# Mutations in a minibinder against a bacterial nucleotidyltransferase family protein

The binder covers a surface of helices, loops and short strands on a bacterial nucleotidyltransferase family protein, where basic side chains lie among hydrophobic patches and exposed backbone.

Target sequence: MAPRPTSRAGIEEQNRLLLDRYRHFRLAADAVTATWQFHPHVMAVSLIGSVARDPWKEVPCSTPYRRARIELWHECKDLDLALWLSDLSDLNALRRKSAAAVRKLMERRRIGVAAHQVDVFILEPGTDRYLGRLCAFNACPKGKRECLVPGCGDMPFLRQHDEFEWWADTLAPGGAVRLFDRASGTVATAASLRLPETAESG

Starting 72-residue minibinder: NRLLDALFDFLRRAVRRGDPFFQYNLRFIFIMNGLDYLDDEGLLDDDQRREFRDIYQEVKDDRFLRRRFRRR

Structure prediction before any mutation:
Amino acid sequence: MAPRPTSRAGIEEQNRLLLDRYRHFRLAADAVTATWQFHPHVMAVSLIGSVARDPWKEVPCSTPYRRARIELWHECKDLDLALWLSDLSDLNALRRKSAAAVRKLMERRRIGVAAHQVDVFILEPGTDRYLGRLCAFNACPKGKRECLVPGCGDMPFLRQHDEFEWWADTLAPGGAVRLFDRASGTVATAASLRLPETAESG
Amino acid sequence: NRLLDALFDFLRRAVRRGDPFFQYNLRFIFIMNGLDYLDDEGLLDDDQRREFRDIYQEVKDDRFLRRRFRRR
Repeated sequence: MAPRPTSRAGIEEQNRLLLDRYRHFRLAADAVTATWQFHPHVMAVSLIGSVARDPWKEVPCSTPYRRARIELWHECKDLDLALWLSDLSDLNALRRKSAAAVRKLMERRRIGVAAHQVDVFILEPGTDRYLGRLCAFNACPKGKRECLVPGCGDMPFLRQHDEFEWWADTLAPGGAVRLFDRASGTVATAASLRLPETAESG
Repeated sequence: NRLLDALFDFLRRAVRRGDPFFQYNLRFIFIMNGLDYLDDEGLLDDDQRREFRDIYQEVKDDRFLRRRFRRR
């Protein structure tokens, strides 16, 4: 029997799960970065998006919590990574390495992150120009409304979306954490980022 | 392939139920990662690859799995 969602125990359980999502995605970011750093085209990797930020509480859109004005930790649904590449000719190898990294994390440590939850945004070194997303498939699925950009899917494993907006502050301080830089090696580990106290943080 | 058909059926039911936390279920995650591995190794036929890709895309574009940073 599931606990009542608005009970004290229900709220505590949901908050534990939500902070676990941060921790699990940060471990996945480190696992992916660890395999990518040996690829000669990888110039830098940064953790971006909600996983890179300090957790915050909000009243979620869920009706029980919204009606009761109950705040929960923000729900991270994806792991977002920025990847600077000097060359786009080996994208499938990078995709396979990231997928393998999260599979190994699941097998060895029982950390539940799936390859489809890892979103990779490719940038041009030197300019930070957004080039597109690393795609799980070698062609853009036809018939998807989000993928109506002419030429999307022409380059294997690269996906471009006309509806996607690259936020100006995505890479700003406080919004991104550099994990790897070709010049200096490992800069930081995502797992070392602070989380609010939980029973599992002890 | 009866095993793969059963796994695809499980995944479709999980997605269609709309359980907001089913994406954190270890069973679901394990099956999705396993299918990704089989696809990488060339062990899915064309119909199986198409079905996996359809589920994969539905999960990515699913209304209960929204991209956070592309929307403020």

All structures and outcomes are computed, with each verdict drawn from a predicted interface and none from an assay. Each candidate mutates the best design so far, and only improvements are carried forward.

## 1. F30I/D61E/R71F

Binder Phe30 rests against target Met106, Asp61 forms a salt bridge with target Lys144, and Arg71 grazes target Trp167. Modeling suggests that the mutated binder retains its affinity. Ile30 preserves the methionine contact, while Glu61 only brushes the lysine and Phe71 skims target Arg53. The original salt bridge appears dispensable.

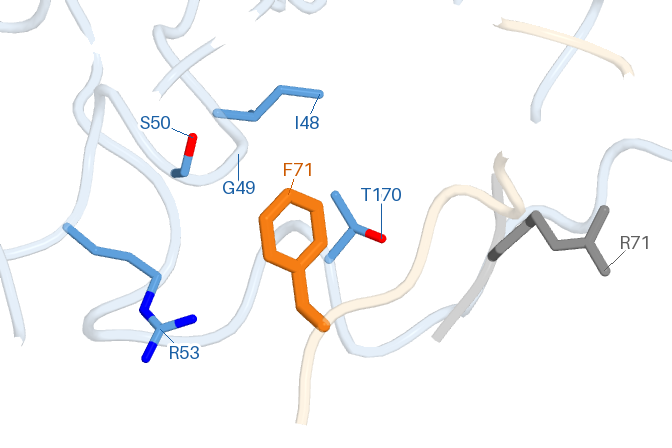
R71F near target Ile48, Arg53 and Thr170, with the old side chain gray, the new orange and target residues blue. Each close-up shows one of several predicted models, with close polar atoms joined by dashes; the text counts only contacts that most of the models share.

## 2. R71W

Binder Arg71, at the end of helix 3, makes only glancing contact with target Trp167. The binder with R71W is predicted to be comparable to the starting design. Trp71 finds no lasting partner, suggesting that this position contributes little.

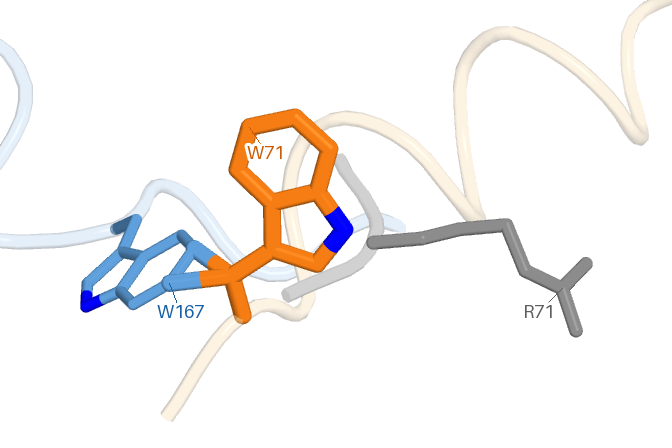
R71W with target Trp167.

## 3. R68W/F69W

In binder helix 3, Arg68 lies against target Lys77, and Phe69 against target Asp80, Phe121 and Phe164. With both replaced by tryptophan, computed affinity holds. The binder repositions, and Trp68 meets target Phe164 while Trp69 disengages, so one aromatic contact may compensate for another.

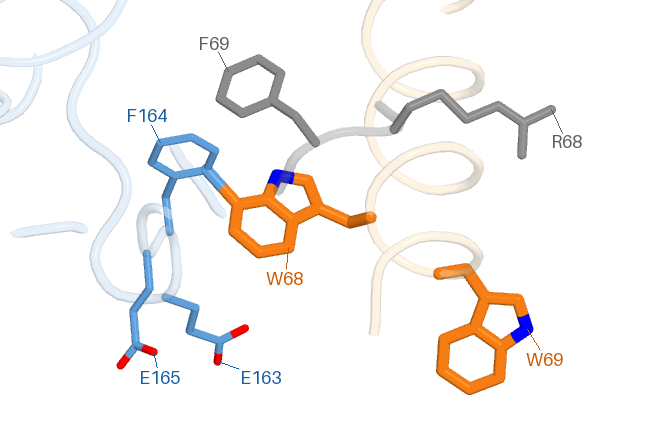
R68W/F69W with target Glu163, Phe164 and Glu165.

## 4. Y24A/V59A/R63I

Tyr24, in a binder loop, contacts target Arg21. In helix 3, Val59 contacts target His116 and Arg63 has no stable partner. Modeling suggests that the binder gains affinity with these mutations, and all three are carried forward.

Ala24 still meets the arginine, Ala59 only grazes the histidine, and Ile63 remains unengaged. Binder Gln23 gains a backbone hydrogen bond to target Gln117. Removing the bulky tyrosine may let the loop settle, although no mutation is tested alone.

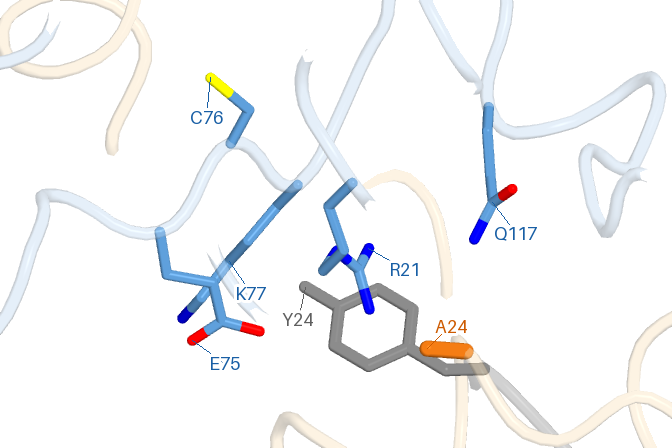
Y24A with target Arg21, Glu75 and Gln117.

## 5. A59N

Binder Ala59 sits at the edge of target His116. The binder with A59N is predicted to be far weaker than the best design so far. Asn59 hardly engages the histidine, the binder shifts, and backbone hydrogen bonds to target Gln117 and Arg96 disappear. Since valine and alanine are both accommodated, a poorly satisfied polar amide is a plausible cause.

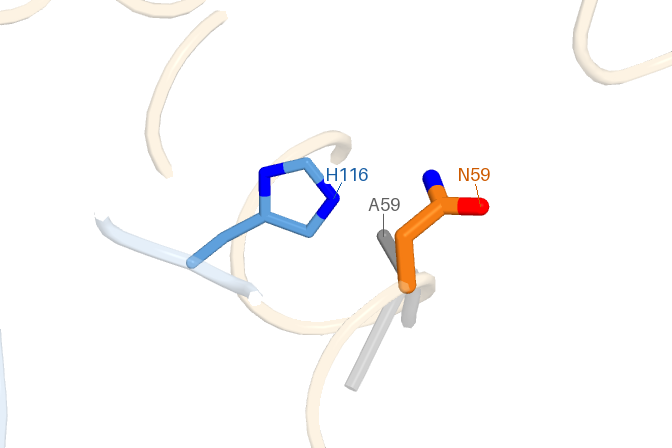
A59N with target His116.

## 6. L65M

Binder Leu65, in helix 3, now leans on target Phe164. After L65M, predicted affinity is essentially unchanged. Met65 only brushes target Glu163, but binder Arg66 gains contact with target Lys77, perhaps offsetting the lost packing.

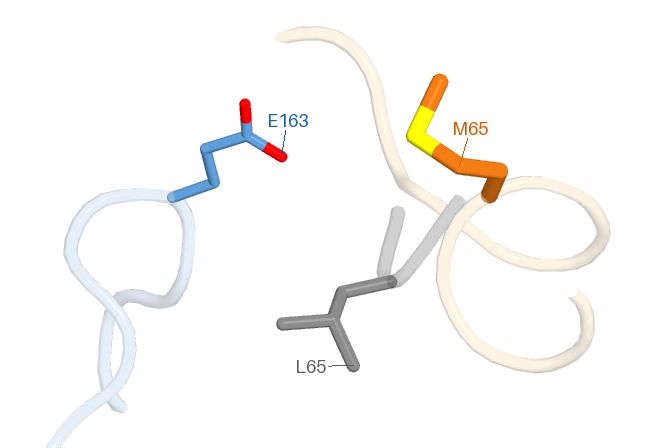
L65M with target Glu163.

## 7. R68F

Binder Arg68 now forms salt bridges with target Asp78, Asp80 and Asp119. Modeling suggests that affinity is retained upon R68F. Phe68 nestles among target residues including Ile48, Phe121 and Trp166, and its backbone hydrogen-bonds to that of target Trp167. Neighboring contacts also rearrange, and hydrophobic burial appears to replace charge pairing without net gain.

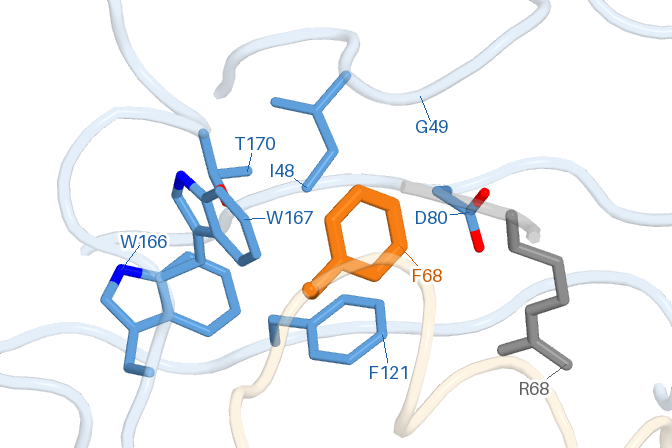
R68F with target Ile48, Phe121, Trp166 and Trp167.

## 8. R70M

Binder Arg70, near the C terminus, lies against target Trp56. The binder with R70M is predicted to match the best design so far. Met70 makes no persistent contact, which suggests that the tryptophan interaction matters little.

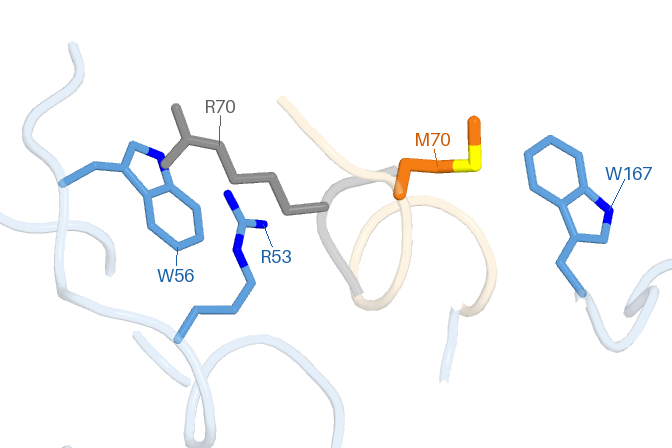
R70M with target Arg53, Trp56 and Trp167.

## 9. D40W

Asp40, in binder helix 2, forms salt bridges with target Arg95 and Arg103, and meets target Arg96 through packing and a backbone hydrogen bond. As a result of D40W, predicted affinity falls sharply. The binder can no longer be placed reliably, probably because a bulky neutral ring cannot replace a carboxylate among arginines.

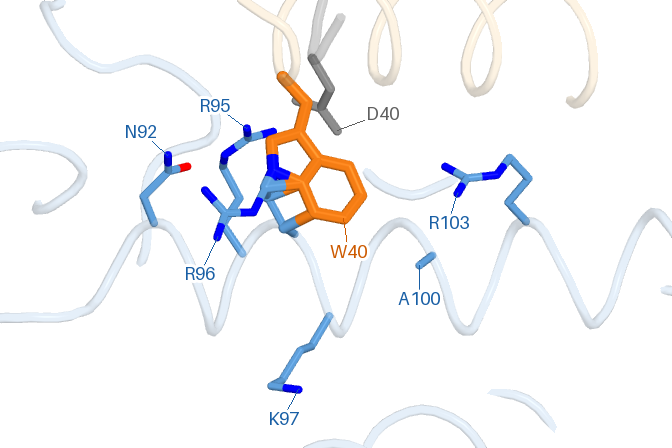
D40W with target Arg95, Arg96 and Arg103.

## 10. Y56F/R68I

Binder Tyr56 hydrogen-bonds to the backbone of target Ala115 and rests against target His116, Ala136 and Phe137. Binder Arg68 pairs with the target aspartates. Modeling suggests that the double mutant keeps its affinity.

Phe56 preserves the packing without the hydrogen bond, so the ring seems more important than the hydroxyl. Ile68 occupies much the same hydrophobic patch as phenylalanine does in candidate 7.

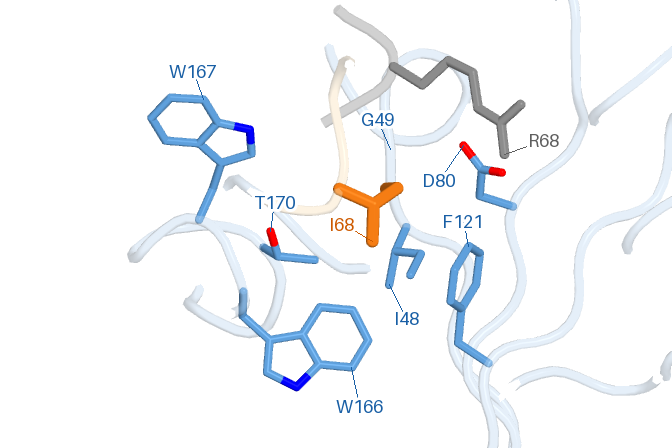
R68I with target Ile48, Phe121, Trp166 and Thr170.

## 11. K60R

Binder Lys60 hydrogen-bonds to the backbone of target His116 and pairs with target Asp119, close to the like charge of target Arg133. The binder with K60R is predicted to be on a par with the best design so far. Arg60 loses the hydrogen bond but keeps both charge interactions, so conserving the charge may suffice.

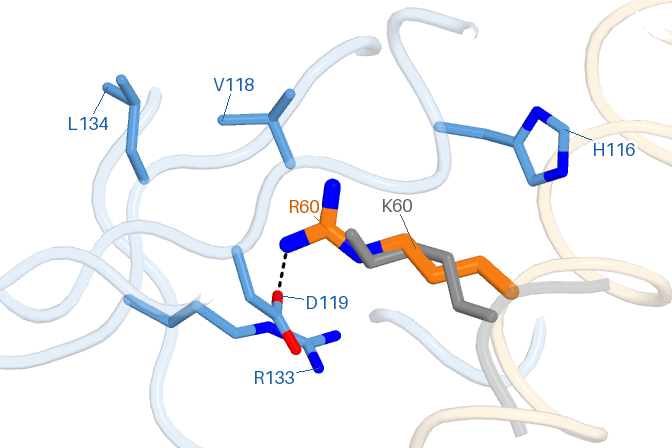
K60R with target His116, Asp119 and Arg133.

## 12. N33L/R53M

Asn33, in binder helix 2, hydrogen-bonds to the backbone of target Val113 and Ala115, while Arg53 in helix 3 contacts target Phe137. As a result of N33L/R53M, computed affinity drops steeply. No reliable binding arrangement emerges. Leucine cannot reproduce the amide's hydrogen bonds, a likely explanation, although R53M may contribute.

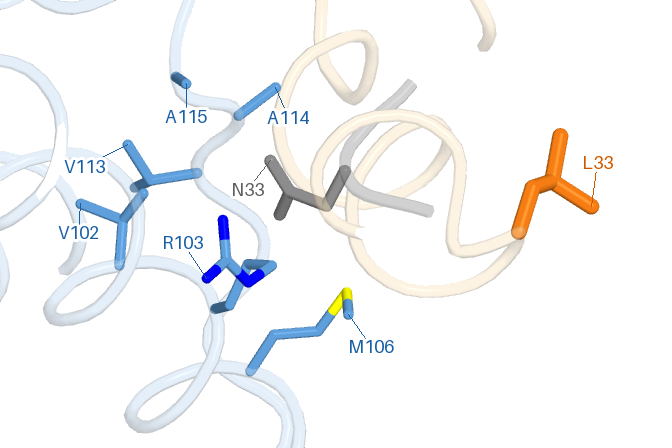
N33L, overlaid on the earlier pose, with target Arg103, Val113 and Ala115.

## 13. R12E/F28H/R68T

Arg12, in binder helix 1, has no regular target partner. Binder Phe28 contacts target His116, and Arg68 bridges the target aspartates. Modeling suggests that these mutations cause a large loss of affinity.

His28 adds a hydrogen bond to the histidine, but Glu12 and Thr68 are unengaged. The binder moves, losing interactions with target Arg21, Arg95 and Gln117. Other replacements of Arg68 are tolerated, so losing its charge is unlikely to be the whole explanation.

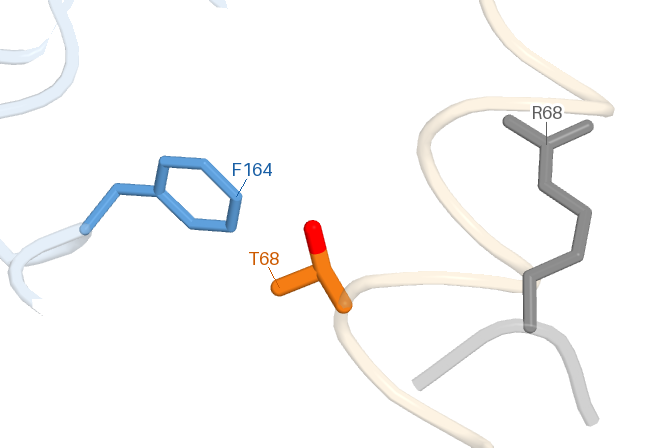
R68T with target Phe164.

## 14. R67K/F69E

Binder Arg67 pairs with target Glu58, and Phe69 sits in the patch around target Ile48, Asp80 and Phe121. The binder with R67K/F69E is predicted to be stronger than the best design so far, and both mutations are kept.

In a shifted pose, Lys67 forms salt bridges with target Asp78 and Asp80 while Glu69 leaves the interface. Binder Pro20 reaches target Ser62 and Gln23 gains further hydrogen bonding to target Gln117, though binder Asp36 loses its bridge to target Arg95. The benefit may come from this overall reseating and cannot be assigned to either mutation.

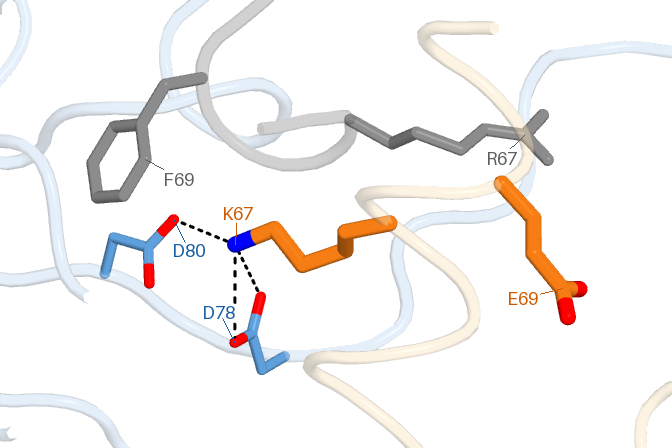
R67K/F69E with target Asp78 and Asp80.

## 15. Q23M/D54F/R70V

Binder Gln23 hydrogen-bonds with target Arg21, His116 and Gln117. Binder Asp54 touches target Lys142, and Arg70 lies near the like charge of target Lys77. As a result of the three mutations, predicted affinity decreases.

Met23 and Phe54 lack stable contacts, and Val70 only skims the surface. Binder Pro20 and Ala24 also lose their packing, consistent with the glutamine anchoring this loop, though its effect is not isolated.

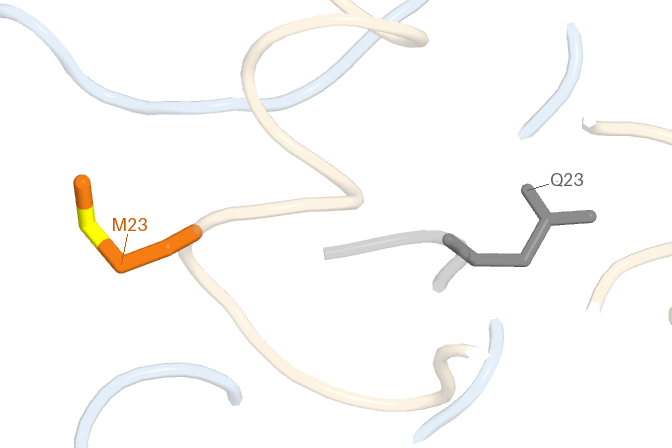
Q23M, with no target residue close enough to be drawn.

## 16. M32A/F64Y

Met32, in binder helix 2, presses against target His116, while Phe64 in helix 3 grazes target Glu163. Modeling suggests that the binder loses much of its affinity upon M32A/F64Y. Ala32 does not reach the histidine, binder Ala59 loses the packing it has by now gained there, and Tyr64 remains peripheral. Uncovering the histidine is the likelier cause, but F64Y cannot be excluded.

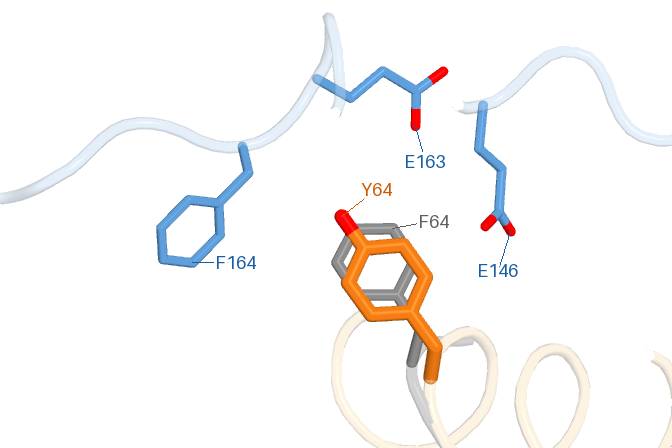
F64Y with target Glu146, Glu163 and Phe164.

## 17. D36T

Asp36, in binder helix 2, forms a salt bridge with target Arg103. The binder with D36T is predicted to be stronger than the best design so far, and the mutation is kept.

Thr36 only brushes target Ala99 and Ala115. Binder Arg53 and Gln57 gain packing against target Pro141 and Lys144, respectively, while other interactions lapse, including the bridge from binder Asp40 to target Arg103. These contacts do not clearly explain the gain.

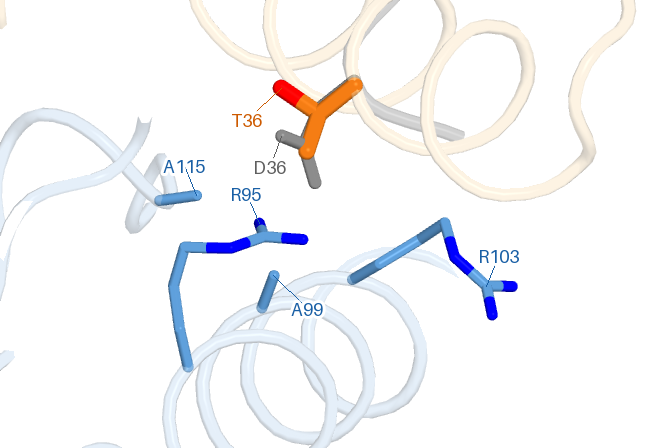
D36T with target Arg95, Ala99, Arg103 and Ala115.

## What the predictions favor

The best design overall is candidate 17, which carries Y24A/D36T/V59A/R63I/R67K/F69E. It is predicted to bind far better than the starting design, with a confidently modeled interface.

Final sequence: NRLLDALFDFLRRAVRRGDPFFQANLRFIFIMNGLTYLDDEGLLDDDQRREFRDIYQEAKDDIFLRKRERRR

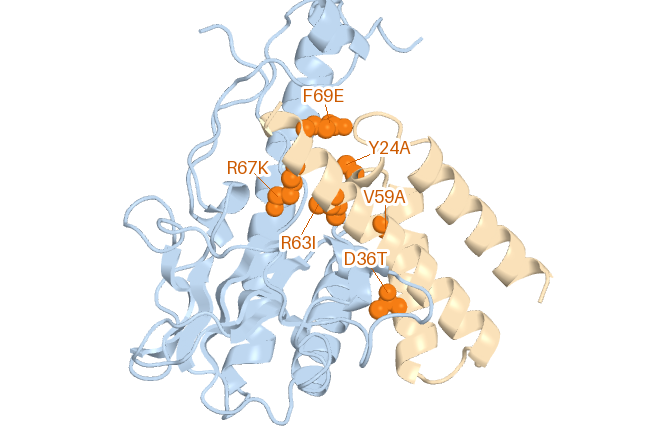
The final complex, with the target pale blue, the binder pale orange and side chains that differ from the start as orange spheres.

The predictions favor a binder with a carboxylate at position 40 facing the target's arginines. Evidence from combined mutations also supports amides at 33 and 23, which hydrogen-bond to the target stretch from Val113 to Gln117. Target His116 appears best enclosed by a long hydrophobic side chain at binder position 32, aromatic rings at 28 and 56, and a small nonpolar residue at 59.

Threonine is preferred to aspartate at binder position 36. Alanine at 24 and a lysine at 67 facing the target's aspartates each belong to a favorable combination, while the rest of the C-terminal end tolerates many changes and gains nothing evident from added hydrophobic groups. The predictions argue against tryptophan at 40, asparagine at 59, and combinations that remove the anchoring amides or shorten Met32.